# Antibody Fv variants against Entamoeba ribosomal protein L38

Target, the putative 60S ribosomal protein L38 from Entamoeba: MRELNLKRVGWFPKQVQEFKQILKLLKSGSIRAVRVKTNGENTKFKVRCAKYLYTYICADKAKAEELKKAIPKDIHVVEIAKKAPKAE

Starting Fv: VH: QVQLVQSGAEVKKPGASVKVSCKASGYTFLDYTLNWVRQAPRQGLEWMGMIYPFLDVTRYAQKFKDRVTMTRDTSTSTVYMELSSLRSEDTAVYYCARLALTNPGLKHSYWGQGTLVTVSS VL: DIVMTQTPLSLSVTPGQPASISCRSSESLLDDEGNNYLYWYLHKPGQPPQLLIYLASKRLSGVPDRFSGSGSGTDFTLKISRVEAEDVGVYYCMQSWTSDRTFGGGTKVEIK

In silico complex, binder last:
């Protein structure tokens, strides 16, 4: 039985419950990419680091916008929006 | 258009410090990291560190971490790189730059004109 | 630190002939979405460095199509299909996989 390579990027999901823990990740300078999905009133942030994929769910639209602005734009940010209604 | 304009050339003696400025324009200063890269004569490019102005976050290459300080002034959209305890091998052209990093939507890097720092005894 | 190793150190090329530059990283630069965080710069005499290739294989707008990048993981190649006089300079690979960016040692390209 082969052992899994636990050092592969993004193998360990980790949920972050507090806004300030995400800010600490930004201040560490170790973020590689961020995925942002808005689903109703919630905004989910998936923050890619070397070992962990951190997930933070923000229920406050204003704080979600603050966090998006805090991410350097030279970091890969993928914003996943709901599909727009098709044009008639 | 993005511009990075650096301070002028400097001549220093060994053991002194130098502080090079880089004034940014043509983009939102707080939104992007700025990097410092140097090239000594007949040598390759060497990354020294970076600053993210919005959070005042710095990272320094291990080689320079004990001698380099990077700061910013948000009111003038300017970053500074200070290198202390200068040696003759610190003679180089120092560049500030917005590098093409992890964002695939950023297809350009922007570099300052370079600042020659000469360290002579 | 991620070590970036370039070969050769220099190339002397007859105009119109191809050139190939190799860059090897000490760690994989490939993410789980298929992106390789590897960049090619050209540093011409008297100018700041200029970006040619981003994300290993994507040519910057305005860069001639004789330049192409390839490779994945730890091994990368920049090819110039027909070297011209304006291509003279030193070529660098750079990794942006970590916040502590590193450059290769450079490959000087000259015309015979």
């Amino acid at each position: 039985m082969r052992e899994l390579n636990l050092k592969r990027v993004g193998w360990f999901p980790k949920q972050v419950q507090e806004f300030k823990q995400i800010l600490k990740l930004l201040k560490s300078g170790s973020i590689r990419a961020v995925r942002v999905k808005t689903n109703g009133e919630n905004t989910k942030f998936k923050v890619r680091c070397a070992k962990y994929l951190y997930t933070y769910i923000c229920a406050d639209k204003a704080k979600a916008e603050e966090l998006k602005k805090a991410i350097p734009k030279d970091i890969h940010v993928v914003e996943i929006a709901k599909k727009a209604p098709k044009a008639e | 258009q993005v511009q990075l304009v650096q301070s002028g050339a400097e001549v220093k003696k060994p053991g002194a410090s130098v502080k090079v400025s880089c004034k940014a324009s043509g983009y939102t200063f707080l939104d992007y990291t700025l990097n410092w890269v140097r090239q000594a004569p007949r040598q390759g490019l060497e990354w020294m560190g970076m600053i993210y102005p919005f959070l005042d976050v710095t990272r320094y290459a291990q080689k320079f971490k004990d001698r380099v300080t990077m700061t910013r002034d948000t009111s003038t959209s300017t970053v500074y790189m200070e290198l202390s305890s200068l040696r003759s091998e610190d003679t180089a052209v120092y560049y500030c730059a917005r590098l093409a990093l992890t964002n695939p939507g950023l297809k350009h890097s922007y570099w300052g004109q370079g600042t020659l720092v000469t360290v002579s005894s | 630190d991620i070590v970036m190793t370039q070969t050769p150190l220099s190339l002397s090329v007859t105009p119109g002939q191809p050139a190939s530059i190799s860059c090897r990283s000490s760690e994989s630069l490939l993410d789980d979405e298929g992106n390789n965080y590897l960049y090619w710069y050209l540093h011409k005499p008297g100018q700041p460095p200029q970006l040619l290739i981003y994300l290993a294989s994507k040519r910057l707008s305005g860069v001639p199509d004789r330049f192409s990048g390839s490779g994945s993981g730890t091994d990368f190649t920049l090819k110039i299909s027909r070297v011209e006089a304006e291509d003279v300079g030193v070529y660098y690979c750079m990794q942006s996989w970590t916040s502590d960016r590193t450059f290769g040692g450079g490959t000087k390209v000259e015309i015979k």

Binder residues are marked HC (heavy chain) or LC (light chain), and numbering is sequential along each chain. All structures, and all gains, losses and ties in binding, are computed estimates rather than measurements.

The site centres on target loop I71–I75, with neighbouring A70 and H76, and extends to target L26–R35. In the starting model, CDR-H1 meets target P72–D74, while CDR-H3 gathers around target D74 and hydrogen-bonds to the nearby backbone. CDR-H2 covers target K27, A70 and P72. The LC adds salt bridges to target R35 and R48.

## CDR-H3 and CDR-H2 along target A70–I75

The HC L106D mutant is predicted to bind worse than the starting Fv, which is the initial working design. HC L106 rests against target D74, whereas the aspartate cannot be placed reliably. Lost packing and repulsion between two carboxylates are plausible causes.

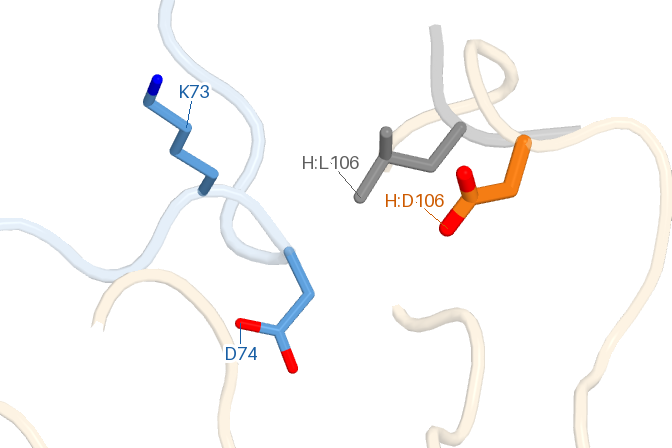
HC L106D near target K73 and D74, with the old side chain gray, the new one orange and target residues blue. Each close-up shows one of several predicted models, with close polar atoms joined by dashes; the description keeps to bonds found in a majority of the models.

For HC L106Y, the computed effect on binding is unfavorable. Tyrosine also has no dependable modelled position. Since a neutral ring and a small acid both fall short, the space beside target D74 may suit leucine's moderate size and nonpolar surface. HC L106 stays.

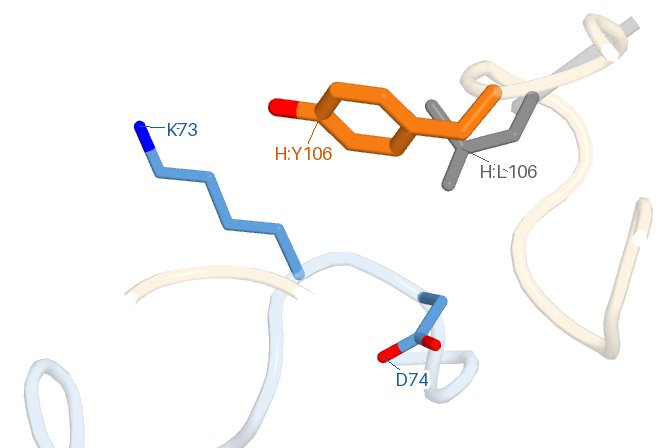
HC L106Y beside target K73 and D74.

The substitution HC Y52H is made, and the outcome is a large decline in predicted binding. Tyrosine lies against target A70 and P72 and hydrogen-bonds to the A70 backbone. Histidine's placement is uncertain, but its shorter, more polar side chain probably cannot do both jobs.

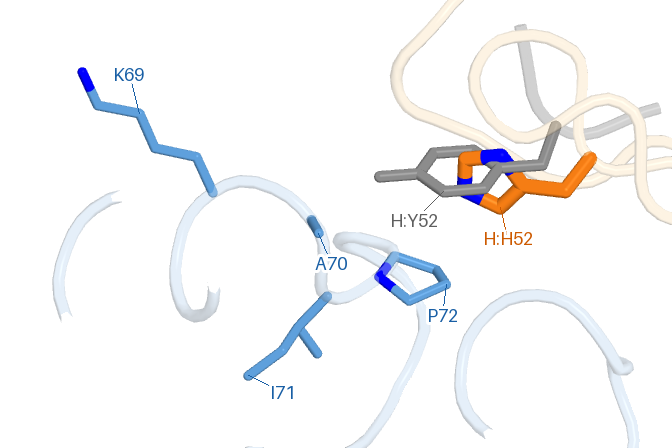
HC Y52H with target K69, A70, I71 and P72.

Here HC L101F raises predicted binding. Leucine touches target D74, while phenylalanine keeps that contact and also reaches target I75. The broader ring likely helps by covering hydrophobic surface on the isoleucine. HC L101F enters the working design.

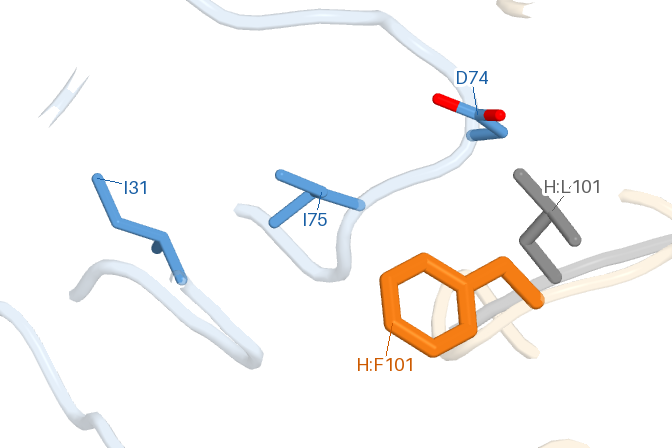
HC L101F with target I31, D74 and I75.

## CDR-H3 and CDR-H1 at the target backbone

With HC N103F in place, the binder is predicted to fall far below the working design. HC N103 hydrogen-bonds to the backbone of target K73, pairs its own backbone with that of target D74, and touches target D74 and I75. The mutant's geometry is unresolved. A bulky ring with no polar group may be unable to support this close arrangement.

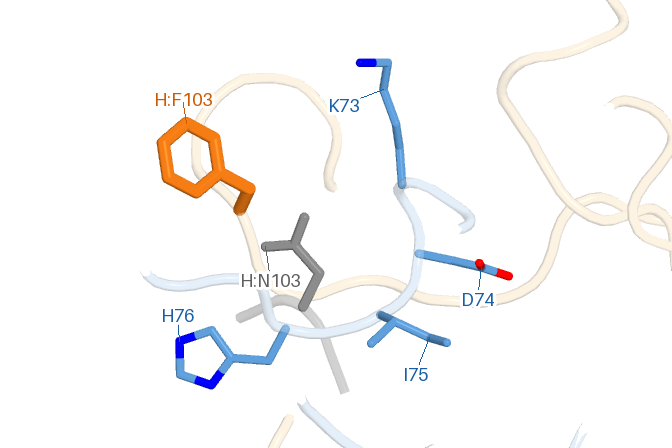
HC N103F laid onto the earlier design's pose, with target K73 through H76.

The double mutant HC Y32W with HC T102L is expected to bind far worse than the working design. Tryptophan keeps tyrosine's contacts with target K73 and D74. Leucine, however, only grazes the target, and the hydrogen bonds from HC T102 to the backbone of target R32, D74 and H76 disappear. HC F101 also loses contact with target D74. This points toward HC T102L, although the pair does not separate the two effects.

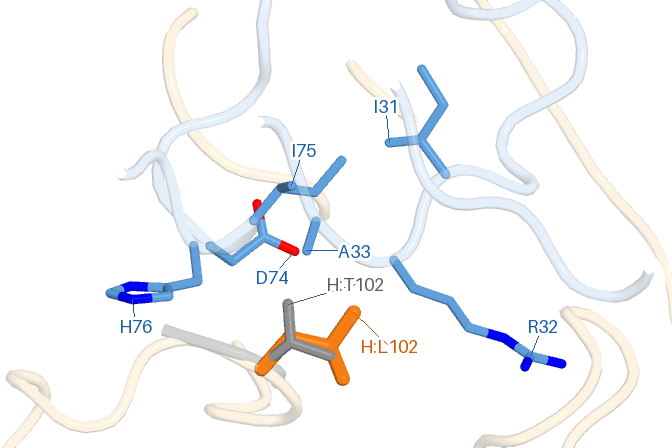
HC T102L between target I31–A33 and D74–H76.

For HC D31E, the modelled effect on binding is neutral. Either acid lies against target K73 and makes a backbone-to-backbone hydrogen bond with it. That bond need not depend on side-chain length, which may explain the tie. The working design keeps aspartate.

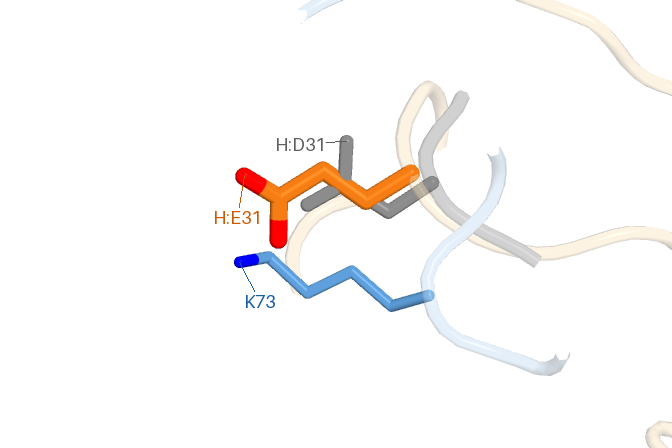
HC D31E beside target K73.

HC T102H is introduced alone, and the predicted outcome is a decline. Histidine still touches target R32 and bonds to its backbone, but the bonds to target D74 and H76 are gone, as is the backbone bond from HC N103 to target D74. Both larger residues tried here disturb the network, suggesting that compact, hydroxyl-bearing threonine lets the two backbones sit close.

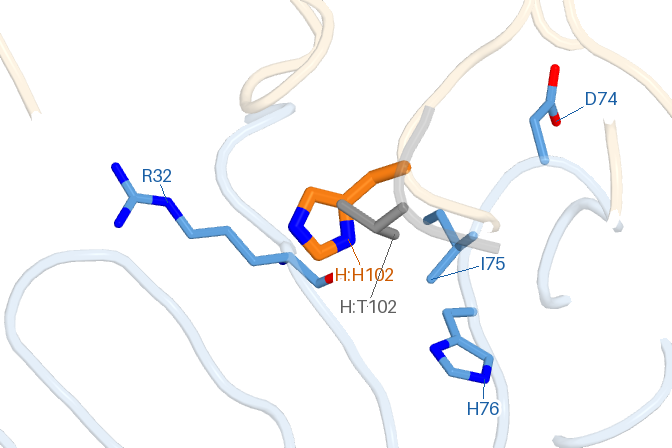
HC T102H with target R32, D74, I75 and H76.

## CDR-H2 at the target helices, and HC positions outside the contact surface

Here HC F54L raises computed binding and is carried forward. Both side chains rest on target A70, and the salt bridge from LC D32 to target R48 is lost. Leucine may fit the small alanine more comfortably, but the contacts do not explain the gain.

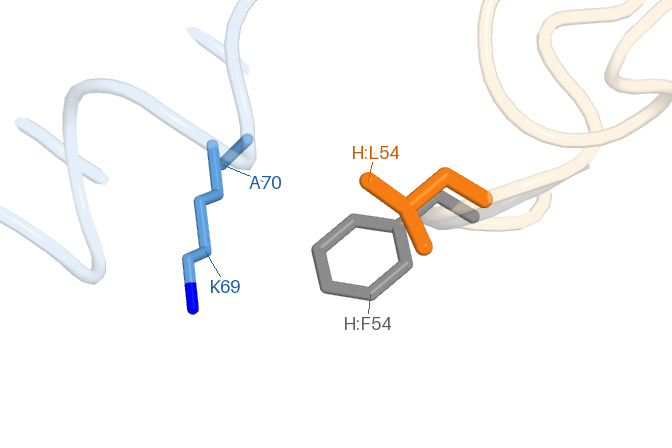
HC F54L beside target K69 and A70.

With HC A100P in place, the binder is predicted to outperform the working design, so the proline is kept. Neither residue makes a lasting target contact. Proline restricts backbone motion and may hold the adjoining CDR-H3 residues in a shape suited to binding.

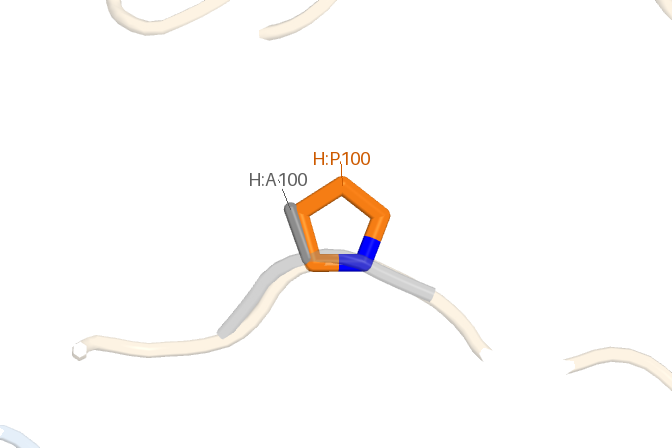
HC A100P, with no target residue close enough to be drawn.

The mutant combining HC L30T and HC V57T binds better in the prediction, and both substitutions join the working design. HC position 30 has no persistent target contact before or after. HC T57 retains valine's packing against target K27 and adds a hydrogen bond to its backbone, while LC E33 loses one to target H76. A hydroxyl on a valine-sized side chain is a plausible advantage, but neither substitution is tested alone.

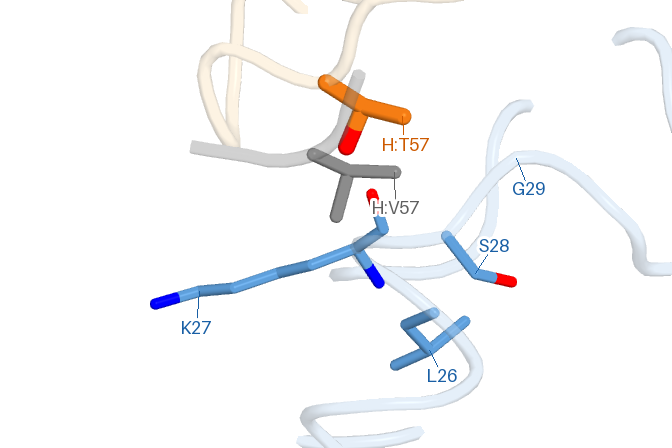
HC V57T with target L26, K27, S28 and G29.

## CDR-H3 at target I75, and CDR-L1

For HC F101G together with LC L30V, the predicted effect is strongly unfavorable. Glycine gives up the ring's packing on target D74 and I75, leaving only a faint touch on D74. CDR-H2 contacts shift too: HC L54 and HC L55 lose target A70 and L26 respectively, and HC Y52 moves its hydrogen bond from the backbone of target A70 to that of K69. New packing by HC T33 on target P72 and HC Y52 on target I71 does not appear to compensate. LC position 30 makes no stable target contact either way, so the missing ring is the likelier cause, though an indirect LC effect remains possible.

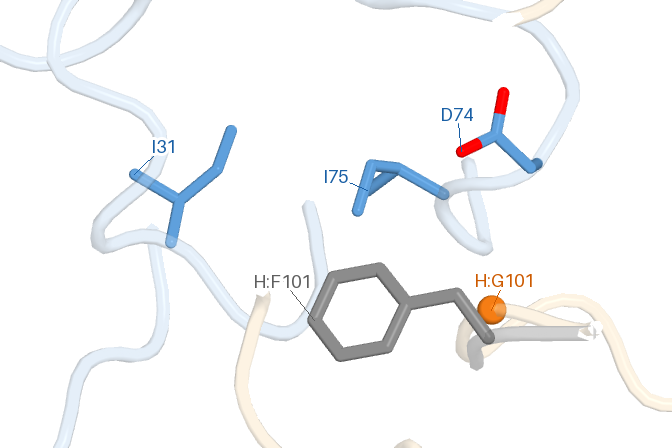
HC F101G with target I31, D74 and I75.

The substitution HC F101K is made, and modelled binding declines. Lysine still lies against target D74 but forms no salt bridge with it and no longer contacts target I75. LC W97 also loses a hydrogen bond to target R32. As in the comparison with leucine, covering the isoleucine seems to matter, and an opposite charge near the aspartate does not replace it.

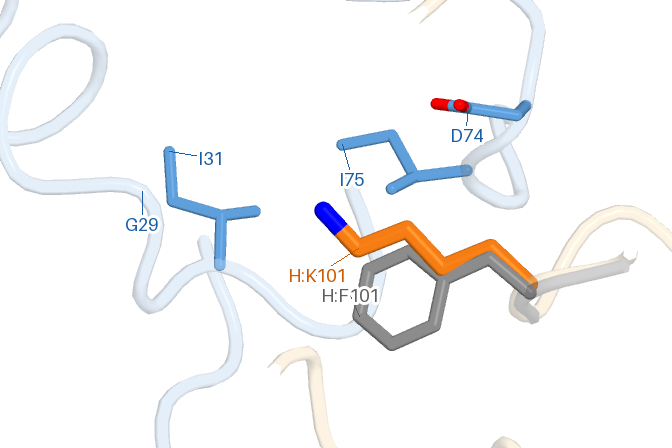
HC F101K with target G29, I31, D74 and I75.

Here LC S28D and LC E33S together keep predicted binding about level. LC position 28 only brushes target R8 in either form. LC S33 gives up glutamate's salt bridge to target R35 and makes glancing contacts with target R2 and H76. The bridge may contribute little, or the substitutions may offset each other. Neither is retained.

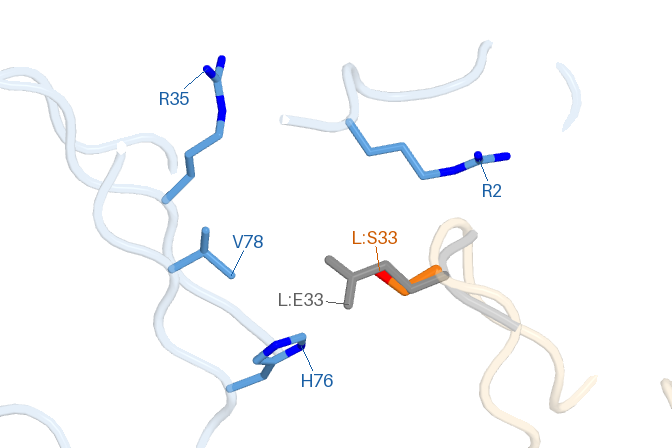
LC E33S with target R2, R35, H76 and V78.

## CDR-H2 at target A70 and P72

With HC Y52D in place, the binder is expected to underperform the working design by a wide margin. Aspartate scarcely reaches target A70 and P72 and loses the hydrogen bond to the A70 backbone. HC T33 gains contact with target P72, but target K27 loses both its packing with HC L55 and its hydrogen bond to HC T57. Together with HC Y52H, this suggests that tyrosine's reach and ring help seat CDR-H2.

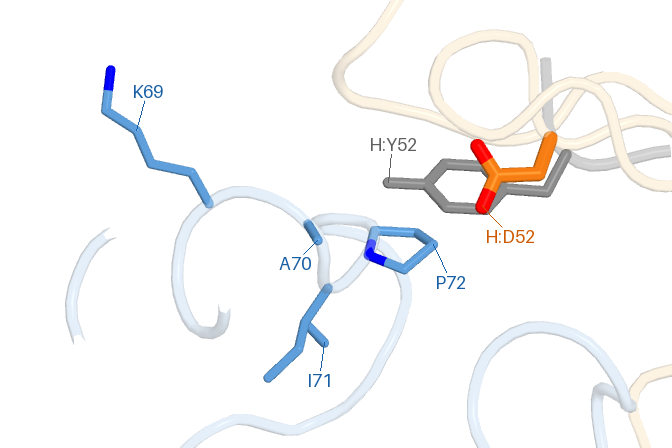
HC Y52D with target K69, A70, I71 and P72.

## The whole interface

The best design carries HC L30T, F54L, V57T, A100P and L101F, with the LC unchanged. It is predicted to bind far better than the start, and its interface is modelled with confidence.

Final Fv: VH: QVQLVQSGAEVKKPGASVKVSCKASGYTFTDYTLNWVRQAPRQGLEWMGMIYPLLDTTRYAQKFKDRVTMTRDTSTSTVYMELSSLRSEDTAVYYCARLPFTNPGLKHSYWGQGTLVTVSS VL: DIVMTQTPLSLSVTPGQPASISCRSSESLLDDEGNNYLYWYLHKPGQPPQLLIYLASKRLSGVPDRFSGSGSGTDFTLKISRVEAEDVGVYYCMQSWTSDRTFGGGTKVEIK

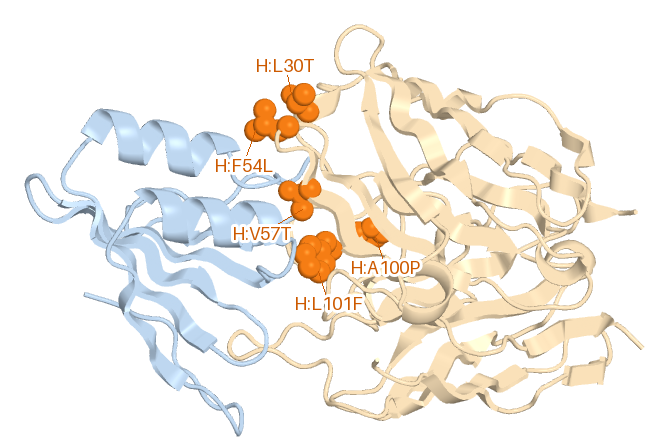
The final complex, with the target pale blue, the binder pale orange and side chains that differ from the start as orange spheres.

The predictions favor a binder that hydrogen-bonds to the target's exposed backbone and covers the nonpolar patches beside it. Compact polar HC T102 and HC N103 engage the backbone around target D74. Tyrosine at HC 52 supplies both packing and a hydrogen bond at target A70–P72, phenylalanine at HC 101 reaches target I75, and leucine suits HC 54 and HC 106. Proline is favored at HC 100, as are threonines at HC 30 and HC 57 taken together.

The predictions argue against bulky residues at HC 102 or HC 103, shorter polar ones at HC 52, loss of the ring at HC 101, and aspartate or tyrosine at HC 106. HC 31 tolerates either acid, and the paired substitutions at LC 28 and LC 33 make little difference. Overall, predicted binding appears to depend more on close fit and backbone hydrogen bonds than on pairing with the target's charges.